The target is a CSD domain-containing protein from Pedobacter.

Target sequence: MRKGTIIHIDQSVGFGFIQDENEQEITFCLNLNENLSAGDLVEFKIELTAYGLTATNLRLLLHI

Starting antibody Fv, with heavy (HC) and light (LC) chains each numbered sequentially: VH: EVQLVQSGAEVKKPGESLKISCKGSGYGFDQSFVGWVRQMPGKGLEWMGIINLSNSSTRYSPSFQGQVTISADKSISTAYLQWSSLKASDTAMYYCARAVRGDDPYDIEYYWGQGTLVTVSS VL: QSVLTQPPSVSGAPGQRVTISCTGSSSNLGAGTRVHWYQQLPGTAPKLLIYGKKISPSGVPDRFSGSKSGTSASLAITGLQSEDEADYYCQSDDSSLKTDVFGGGTKLTVL

The predicted pose of the binder on its target:
Amino acid sequence: MRKGTIIHIDQSVGFGFIQDENEQEITFCLNLNENLSAGDLVEFKIELTAYGLTATNLRLLLHI
Amino acid sequence: EVQLVQSGAEVKKPGESLKISCKGSGYGFDQSFVGWVRQMPGKGLEWMGIINLSNSSTRYSPSFQGQVTISADKSISTAYLQWSSLKASDTAMYYCARAVRGDDPYDIEYYWGQGTLVTVSS
Amino acid sequence: QSVLTQPPSVSGAPGQRVTISCTGSSSNLGAGTRVHWYQQLPGTAPKLLIYGKKISPSGVPDRFSGSKSGTSASLAITGLQSEDEADYYCQSDDSSLKTDVFGGGTKLTVL
Repeated sequence: MRKGTIIHIDQSVGFGFIQDENEQEITFCLNLNENLSAGDLVEFKIELTAYGLTATNLRLLLHI
Repeated sequence: EVQLVQSGAEVKKPGESLKISCKGSGYGFDQSFVGWVRQMPGKGLEWMGIINLSNSSTRYSPSFQGQVTISADKSISTAYLQWSSLKASDTAMYYCARAVRGDDPYDIEYYWGQGTLVTVSS
Repeated sequence: QSVLTQPPSVSGAPGQRVTISCTGSSSNLGAGTRVHWYQQLPGTAPKLLIYGKKISPSGVPDRFSGSKSGTSASLAITGLQSEDEADYYCQSDDSSLKTDVFGGGTKLTVL
């Protein structure tokens, strides 16, 4: 599991963006049933999906 | 070609129900998110909510939660915005919108429907 | 009341540079989120100009640019043309409301 901060959520695109501990940006697919927000600290896996390398299995570590 | 075609203008009375549509085309529409935006006469844009067409999950702006229903019929590539009981204050232009992204997540193209004018008056 | 604050109007002469401001709070622009900009010509649907710092691939001229610092963002238009006369909206996400939010809009008049 890797760690990062959610830096942006775009509901109209259906994706969010995480900046990891190495300052690399990784996308995740928005789950409309979860209350994730920009600023949240998360753990995640990186998996190859139809959208390329994508953050999956997000787990909230700290709500901002 | 990506297109969003909305249903025609509506003239309604307070208390009536209404369901307006947004039919989409183009690659990946049935896997996409569709948003709804209200614009009251002479006013700015207001985000209403979004639907994920892949699983029909929705999220509403707090101002619209419980005021409208967003739904879809994936088999005909159509999203809907629905009122059970219209008010005069629902008089507005309503837009649907969809984003398309390329392999680069920052290559975003927005496609908007032409709008549906809803007039609610006695 | 819009969550993001924009001036109601700005004006400029052809060829000039104008800027349109967009001011938010710690729960949106101050959280490091991106800002998007839309142009709405009279009687038409809005059009995406800028997604974050990147001009939309829909053929938006490079004389449009965006910047963001702290809780504020700015749209700059250089080489102003009469066809730029429109309403302009900023948009971002808000972590407190858990939704996208728009600015109130700015009417650009070309003199």

Every structure and binding effect described here is a computational prediction, not a measurement.

## Trial 1: LC D93W

There is reason to expect that LC D93W, in CDR-L3, weakens binding. LC Asp93 rests against target Ile9, whereas the much larger tryptophan meets target Gln11. HC Phe33 gains a contact with target Val13, but LC Tyr51 loses one. The starting design remains the baseline.

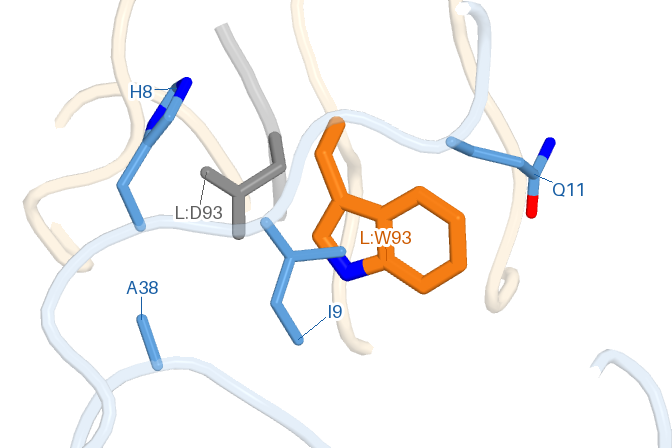
LC D93W near target Ile9 and Gln11, with the old side chain gray, the new one orange and target residues blue. Only one of the repeated predictions is pictured each time, with dashes for its possible hydrogen bonds; the discussion ignores those that don't recur across predictions.

## Trial 2: LC T33Y

Between the baseline and the LC T33Y variant, the better predicted binder is the baseline. LC Thr33, in CDR-L1, only grazes target Ile7 and His8. Tyrosine may be too bulky here, but the variant has no reliable modelled pose to confirm that.

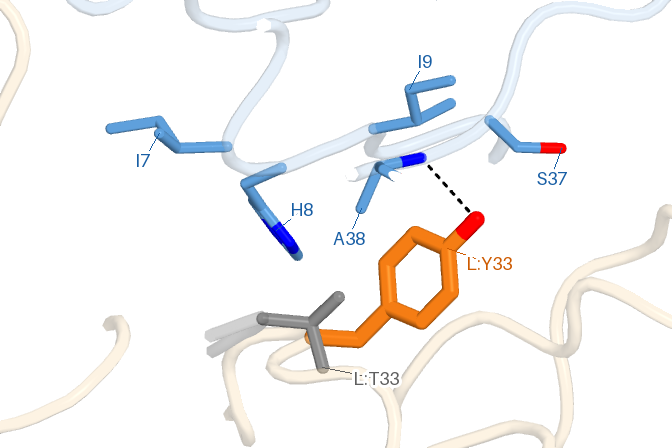
LC T33Y near target Ile7, His8 and Ile9.

## Trial 3: HC A99P

After HC A99P, in CDR-H3, predicted affinity roughly matches the baseline. Alanine and proline both sit against target Val13. Elsewhere, HC Asn52 picks up target Leu30 and Leu32, and HC Arg101 reaches target Tyr51, without a clear benefit. The change is not kept.

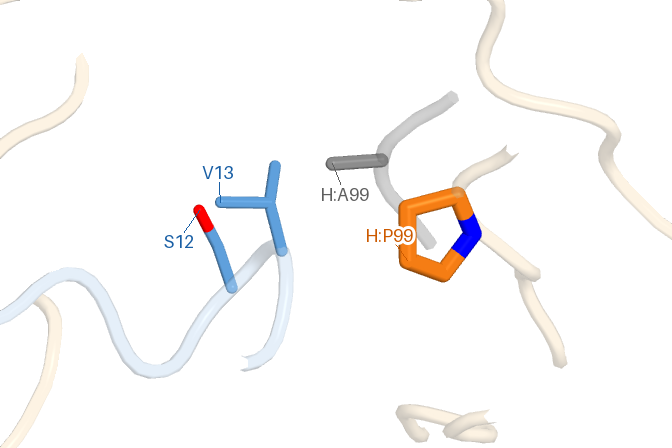
HC A99P beside target Ser12 and Val13.

## Trial 4: LC D93L

Computed affinity following LC D93L turns out far lower. The aspartate touches target Ile9, while the leucine variant cannot be placed with confidence. Since tryptophan also does poorly, this position may need a small polar group despite its hydrophobic neighbor. Aspartate stays.

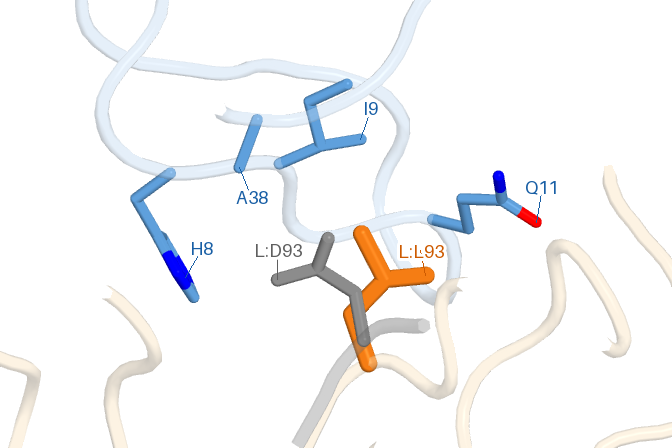
LC D93L near target Ile9 and Gln11.

## Trial 5: HC F33T

Under HC F33T, the interface is expected to weaken. HC Phe33, in CDR-H1, covers target Gly14, Leu30 and Leu32. Threonine is probably too short to span that nonpolar patch, though its pose is uncertain. The baseline keeps its ring.

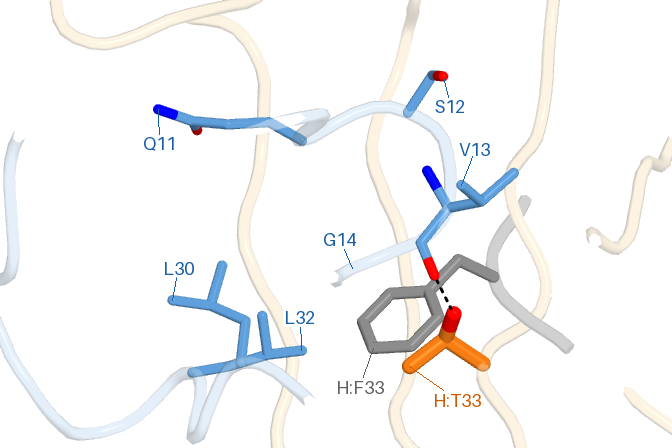
HC F33T facing target Gly14, Leu30 and Leu32.

## Trial 6: HC S57N

There is reason to expect that HC S57N, in CDR-H2, strengthens binding. Serine hardly reaches target Leu32 and Asn33, but the longer asparagine hydrogen bonds to the backbone of target Asn31. HC Asn55 now does so too, while HC Asn52 bonds to the backbone of target Leu30 and touches Leu32.

Amides suit exposed backbone because they both donate and accept hydrogen bonds, and this network plausibly explains the gain. The variant becomes the baseline.

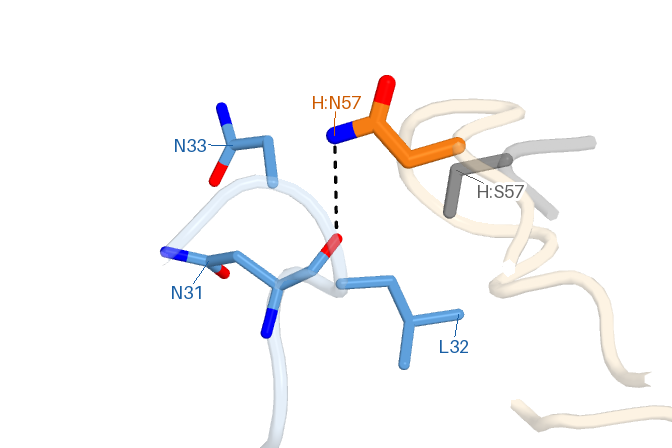
HC S57N alongside target Asn31, Leu32 and Asn33.

## Trial 7: LC D93W

Of the new baseline and its LC D93W variant, the baseline is predicted to bind better. This time tryptophan keeps the contact with target Ile9 and adds Gln11, but the backbone of LC Lys98 loses its hydrogen bond to that glutamine. Extra packing appears to be a poor trade for disturbing a polar site.

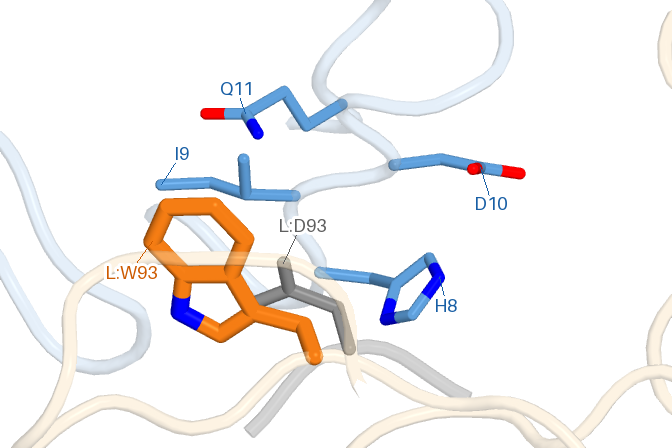
LC D93W with target His8, Ile9, Asp10 and Gln11.

## Trial 8: HC R101P

After HC R101P, in CDR-H3, the binder shows a predicted loss in affinity. Proline retains arginine's contact with target Phe15 and adds target Tyr51, while HC Arg59 loses target Gln11. These contacts do not clearly explain the result, though proline gives up arginine's charge and hydrogen bond donors. Arginine stays.

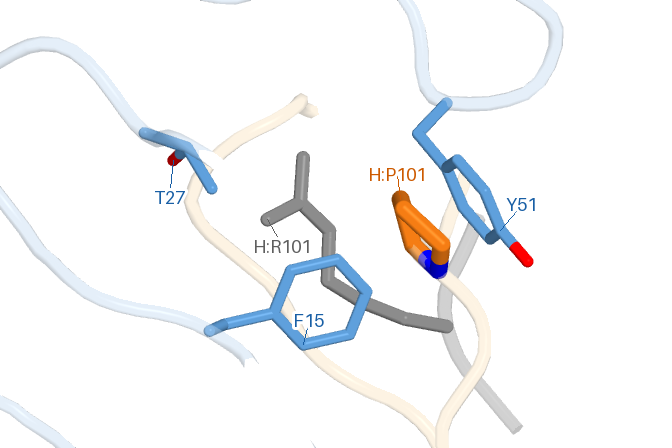
HC R101P among target Phe15, Thr27 and Tyr51.

## Trial 9: LC G32T

Modelled affinity following LC G32T, in CDR-L1, comes out lower. Glycine only brushes target Ile7 and His8, and threonine adds a hydrogen bond to that histidine. However, two others disappear: from the LC Arg34 backbone to target His8, and from HC Tyr110 to the backbone of target Ser12. Fitting in a side chain may shift the binder, and the change is dropped.

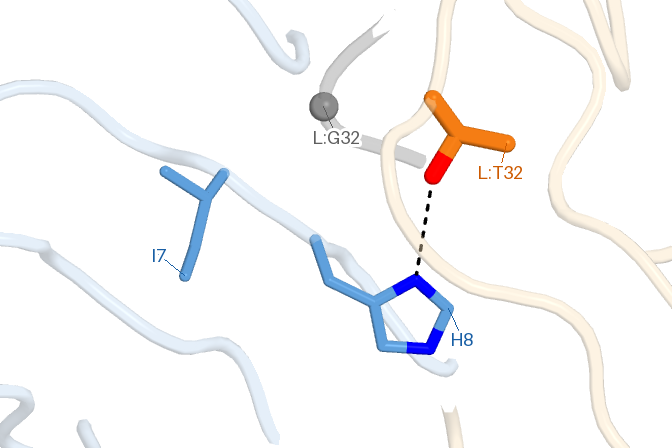
LC G32T near target Ile7 and His8, with the old binder laid onto the new pose.

## Trial 10: LC R34I

Under LC R34I, in CDR-L1, the interface is predicted to become stronger. Arginine lies against target His8 and Phe17, bonds to His8 through its own backbone and forms a salt bridge with target Glu25. Isoleucine keeps only the packing, and HC Pro105 now meets target Phe17 as well.

A compact hydrophobic side chain may suit these rings well enough to outweigh a salt bridge, whose charges are costly to take out of water. The change joins HC S57N in the baseline.

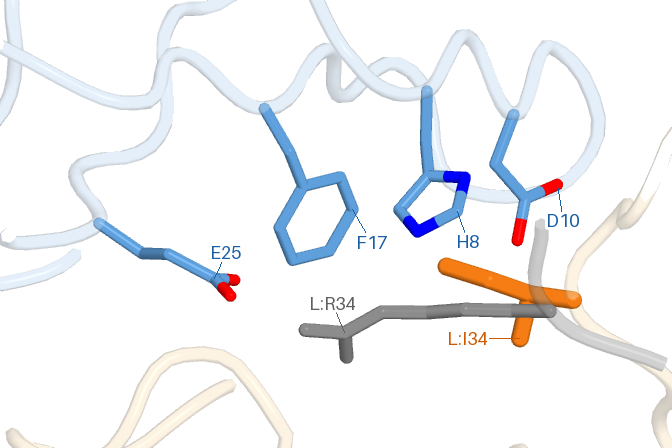
LC R34I near target His8, Phe17 and Glu25.

## Trial 11: LC G32T

On the updated baseline, LC G32T can be expected to make binding much weaker. Where glycine skims target His8, threonine now bonds to the backbone of target Ile7. Across the interface, HC Asn52 and Asn55 lose their bonds to the backbone of target Leu30 and Asn31. Again, one local bond seems to come at the expense of the wider fit, so glycine stays.

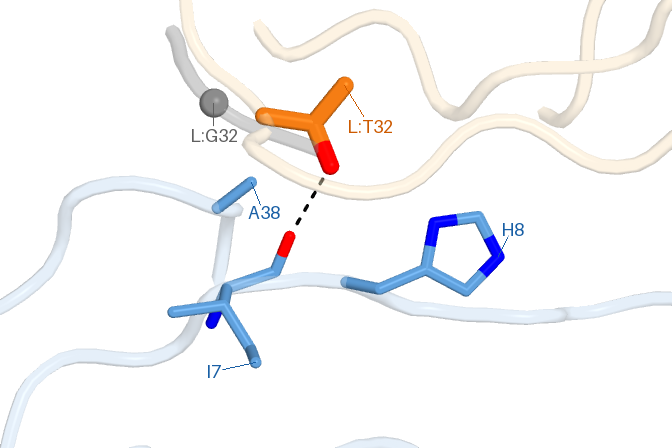
LC G32T near target Ile7, His8 and Ala38, with the old binder overlaid on the new pose.

## Trial 12: HC Y106I

Between the baseline and the HC Y106I variant, the baseline is by far the better predicted binder. HC Tyr106, in CDR-H3, lies against target Phe17 and Glu25 and hydrogen bonds to the glutamate. Isoleucine scarcely reaches Glu25, and neighboring HC Pro105 loses target Phe17 and Thr27. The ring and hydroxyl probably both help, though this change cannot separate them.

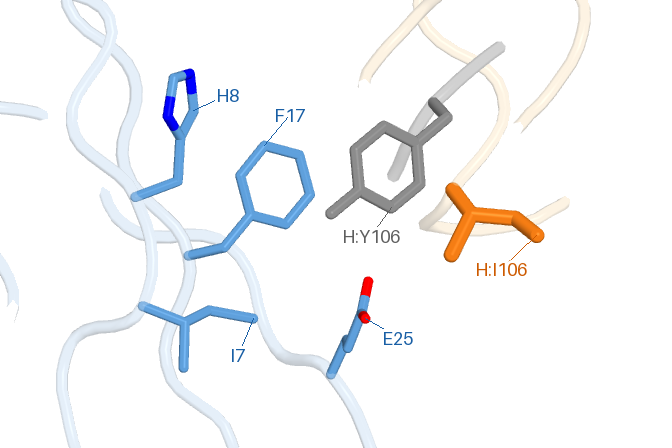
HC Y106I near target Phe17 and Glu25.

## Trial 13: LC G32A

After LC G32A, computed affinity falls far below the baseline. Glycine's faint contact with target His8 gives way to equally faint ones with Ile6, Ile7 and Ala38, and HC Asn52 and Asn55 again lose their bonds to the target backbone. Even a methyl group seems too much, suggesting that the loop needs glycine's small size or backbone freedom. The baseline stands.

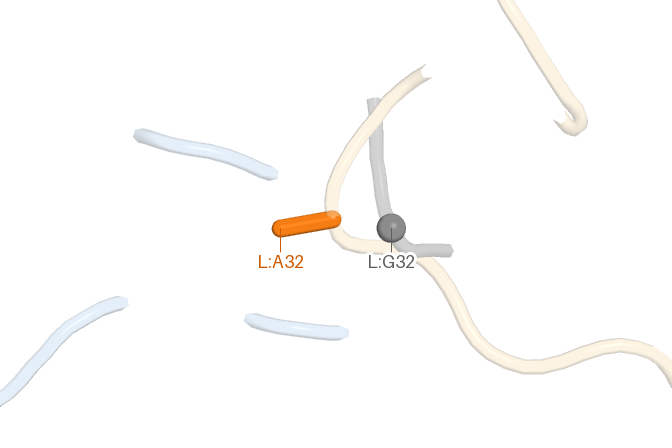
LC G32A, with the old binder laid onto the new pose and no target residue close enough to draw.

## Trial 14: HC A99P

Predicted affinity following HC A99P, now alongside HC S57N and LC R34I, turns out higher. Proline touches target Val13 just as alanine does, and HC Trp47 loses target Ser12, so the contacts do not explain the gain. Since the same change is about neutral in trial 3, proline may stiffen CDR-H3 in a shape that helps only in this setting. The change is kept.

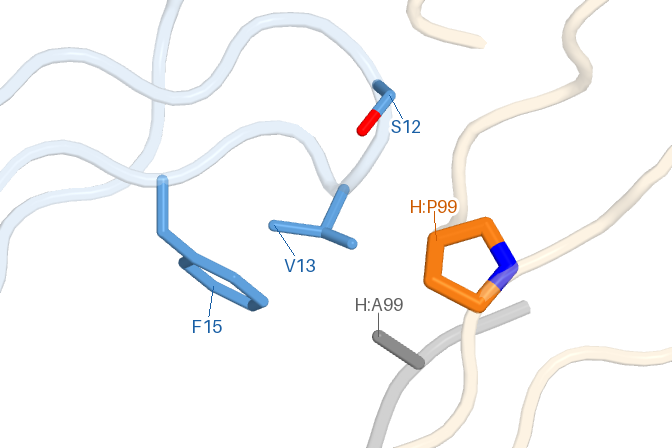
HC A99P near target Ser12, Val13 and Phe15.

## Trial 15: HC F33N

Under HC F33N, the modelled interface becomes far weaker. Asparagine still touches target Gly14 and bonds to the backbone of Gly14 and Leu30, but gives up the ring's packing against Leu30 and Leu32. Hydrogen bonds from HC Tyr110 to target Ser12 and from LC Tyr51 to target Asp10 also vanish. As with threonine, a small polar residue seems a poor match for this patch, and phenylalanine stays.

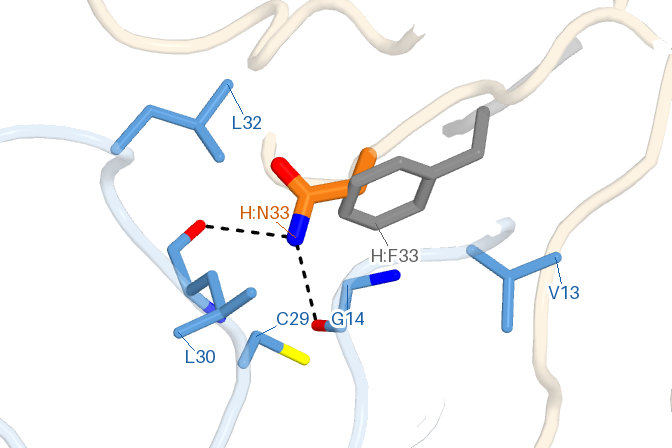
HC F33N facing target Gly14, Leu30 and Leu32.

## The final design

The best design carries HC S57N/A99P and LC R34I. It is predicted to bind far better than the start, with a confidently modelled interface.

Final sequence: VH: EVQLVQSGAEVKKPGESLKISCKGSGYGFDQSFVGWVRQMPGKGLEWMGIINLSNSNTRYSPSFQGQVTISADKSISTAYLQWSSLKASDTAMYYCARPVRGDDPYDIEYYWGQGTLVTVSS VL: QSVLTQPPSVSGAPGQRVTISCTGSSSNLGAGTIVHWYQQLPGTAPKLLIYGKKISPSGVPDRFSGSKSGTSASLAITGLQSEDEADYYCQSDDSSLKTDVFGGGTKLTVL

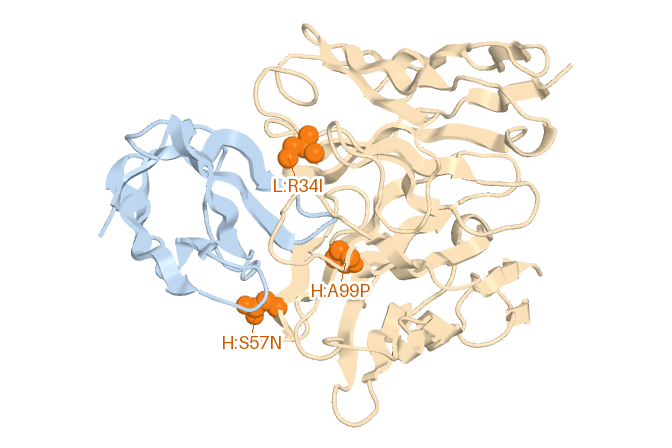
The final complex, with the target pale blue, the binder pale orange and the side chains from HC S57N/A99P and LC R34I as orange spheres.

## What this target wants

The predictions favor nonpolar cover for the target's hydrophobic patches: an aromatic ring at HC 33 over Leu30 and Leu32, and isoleucine at LC 34 with proline at HC 105 against Phe17. Tyrosine at HC 106 serves both target Phe17 and Glu25. Proline at HC 99, beside target Val13, helps once the other two changes are present.

Around these patches, they favor hydrogen bonding side chains. Asparagines at HC 52, 55 and 57 hold the backbone of target Leu30 and Asn31. In the final model, HC Arg59 pairs with target Glu34, HC Arg101 bonds to target Thr27 and Tyr51, and LC Asp93 bonds to target Gln11.

They argue against replacing LC Gly32 even with alanine, placing tyrosine at LC 33 or large hydrophobic residues at LC 93, putting proline at HC 101, and removing the rings at HC 33 or 106. On this target, a new local contact is worth little if it unsettles the rest of the interface.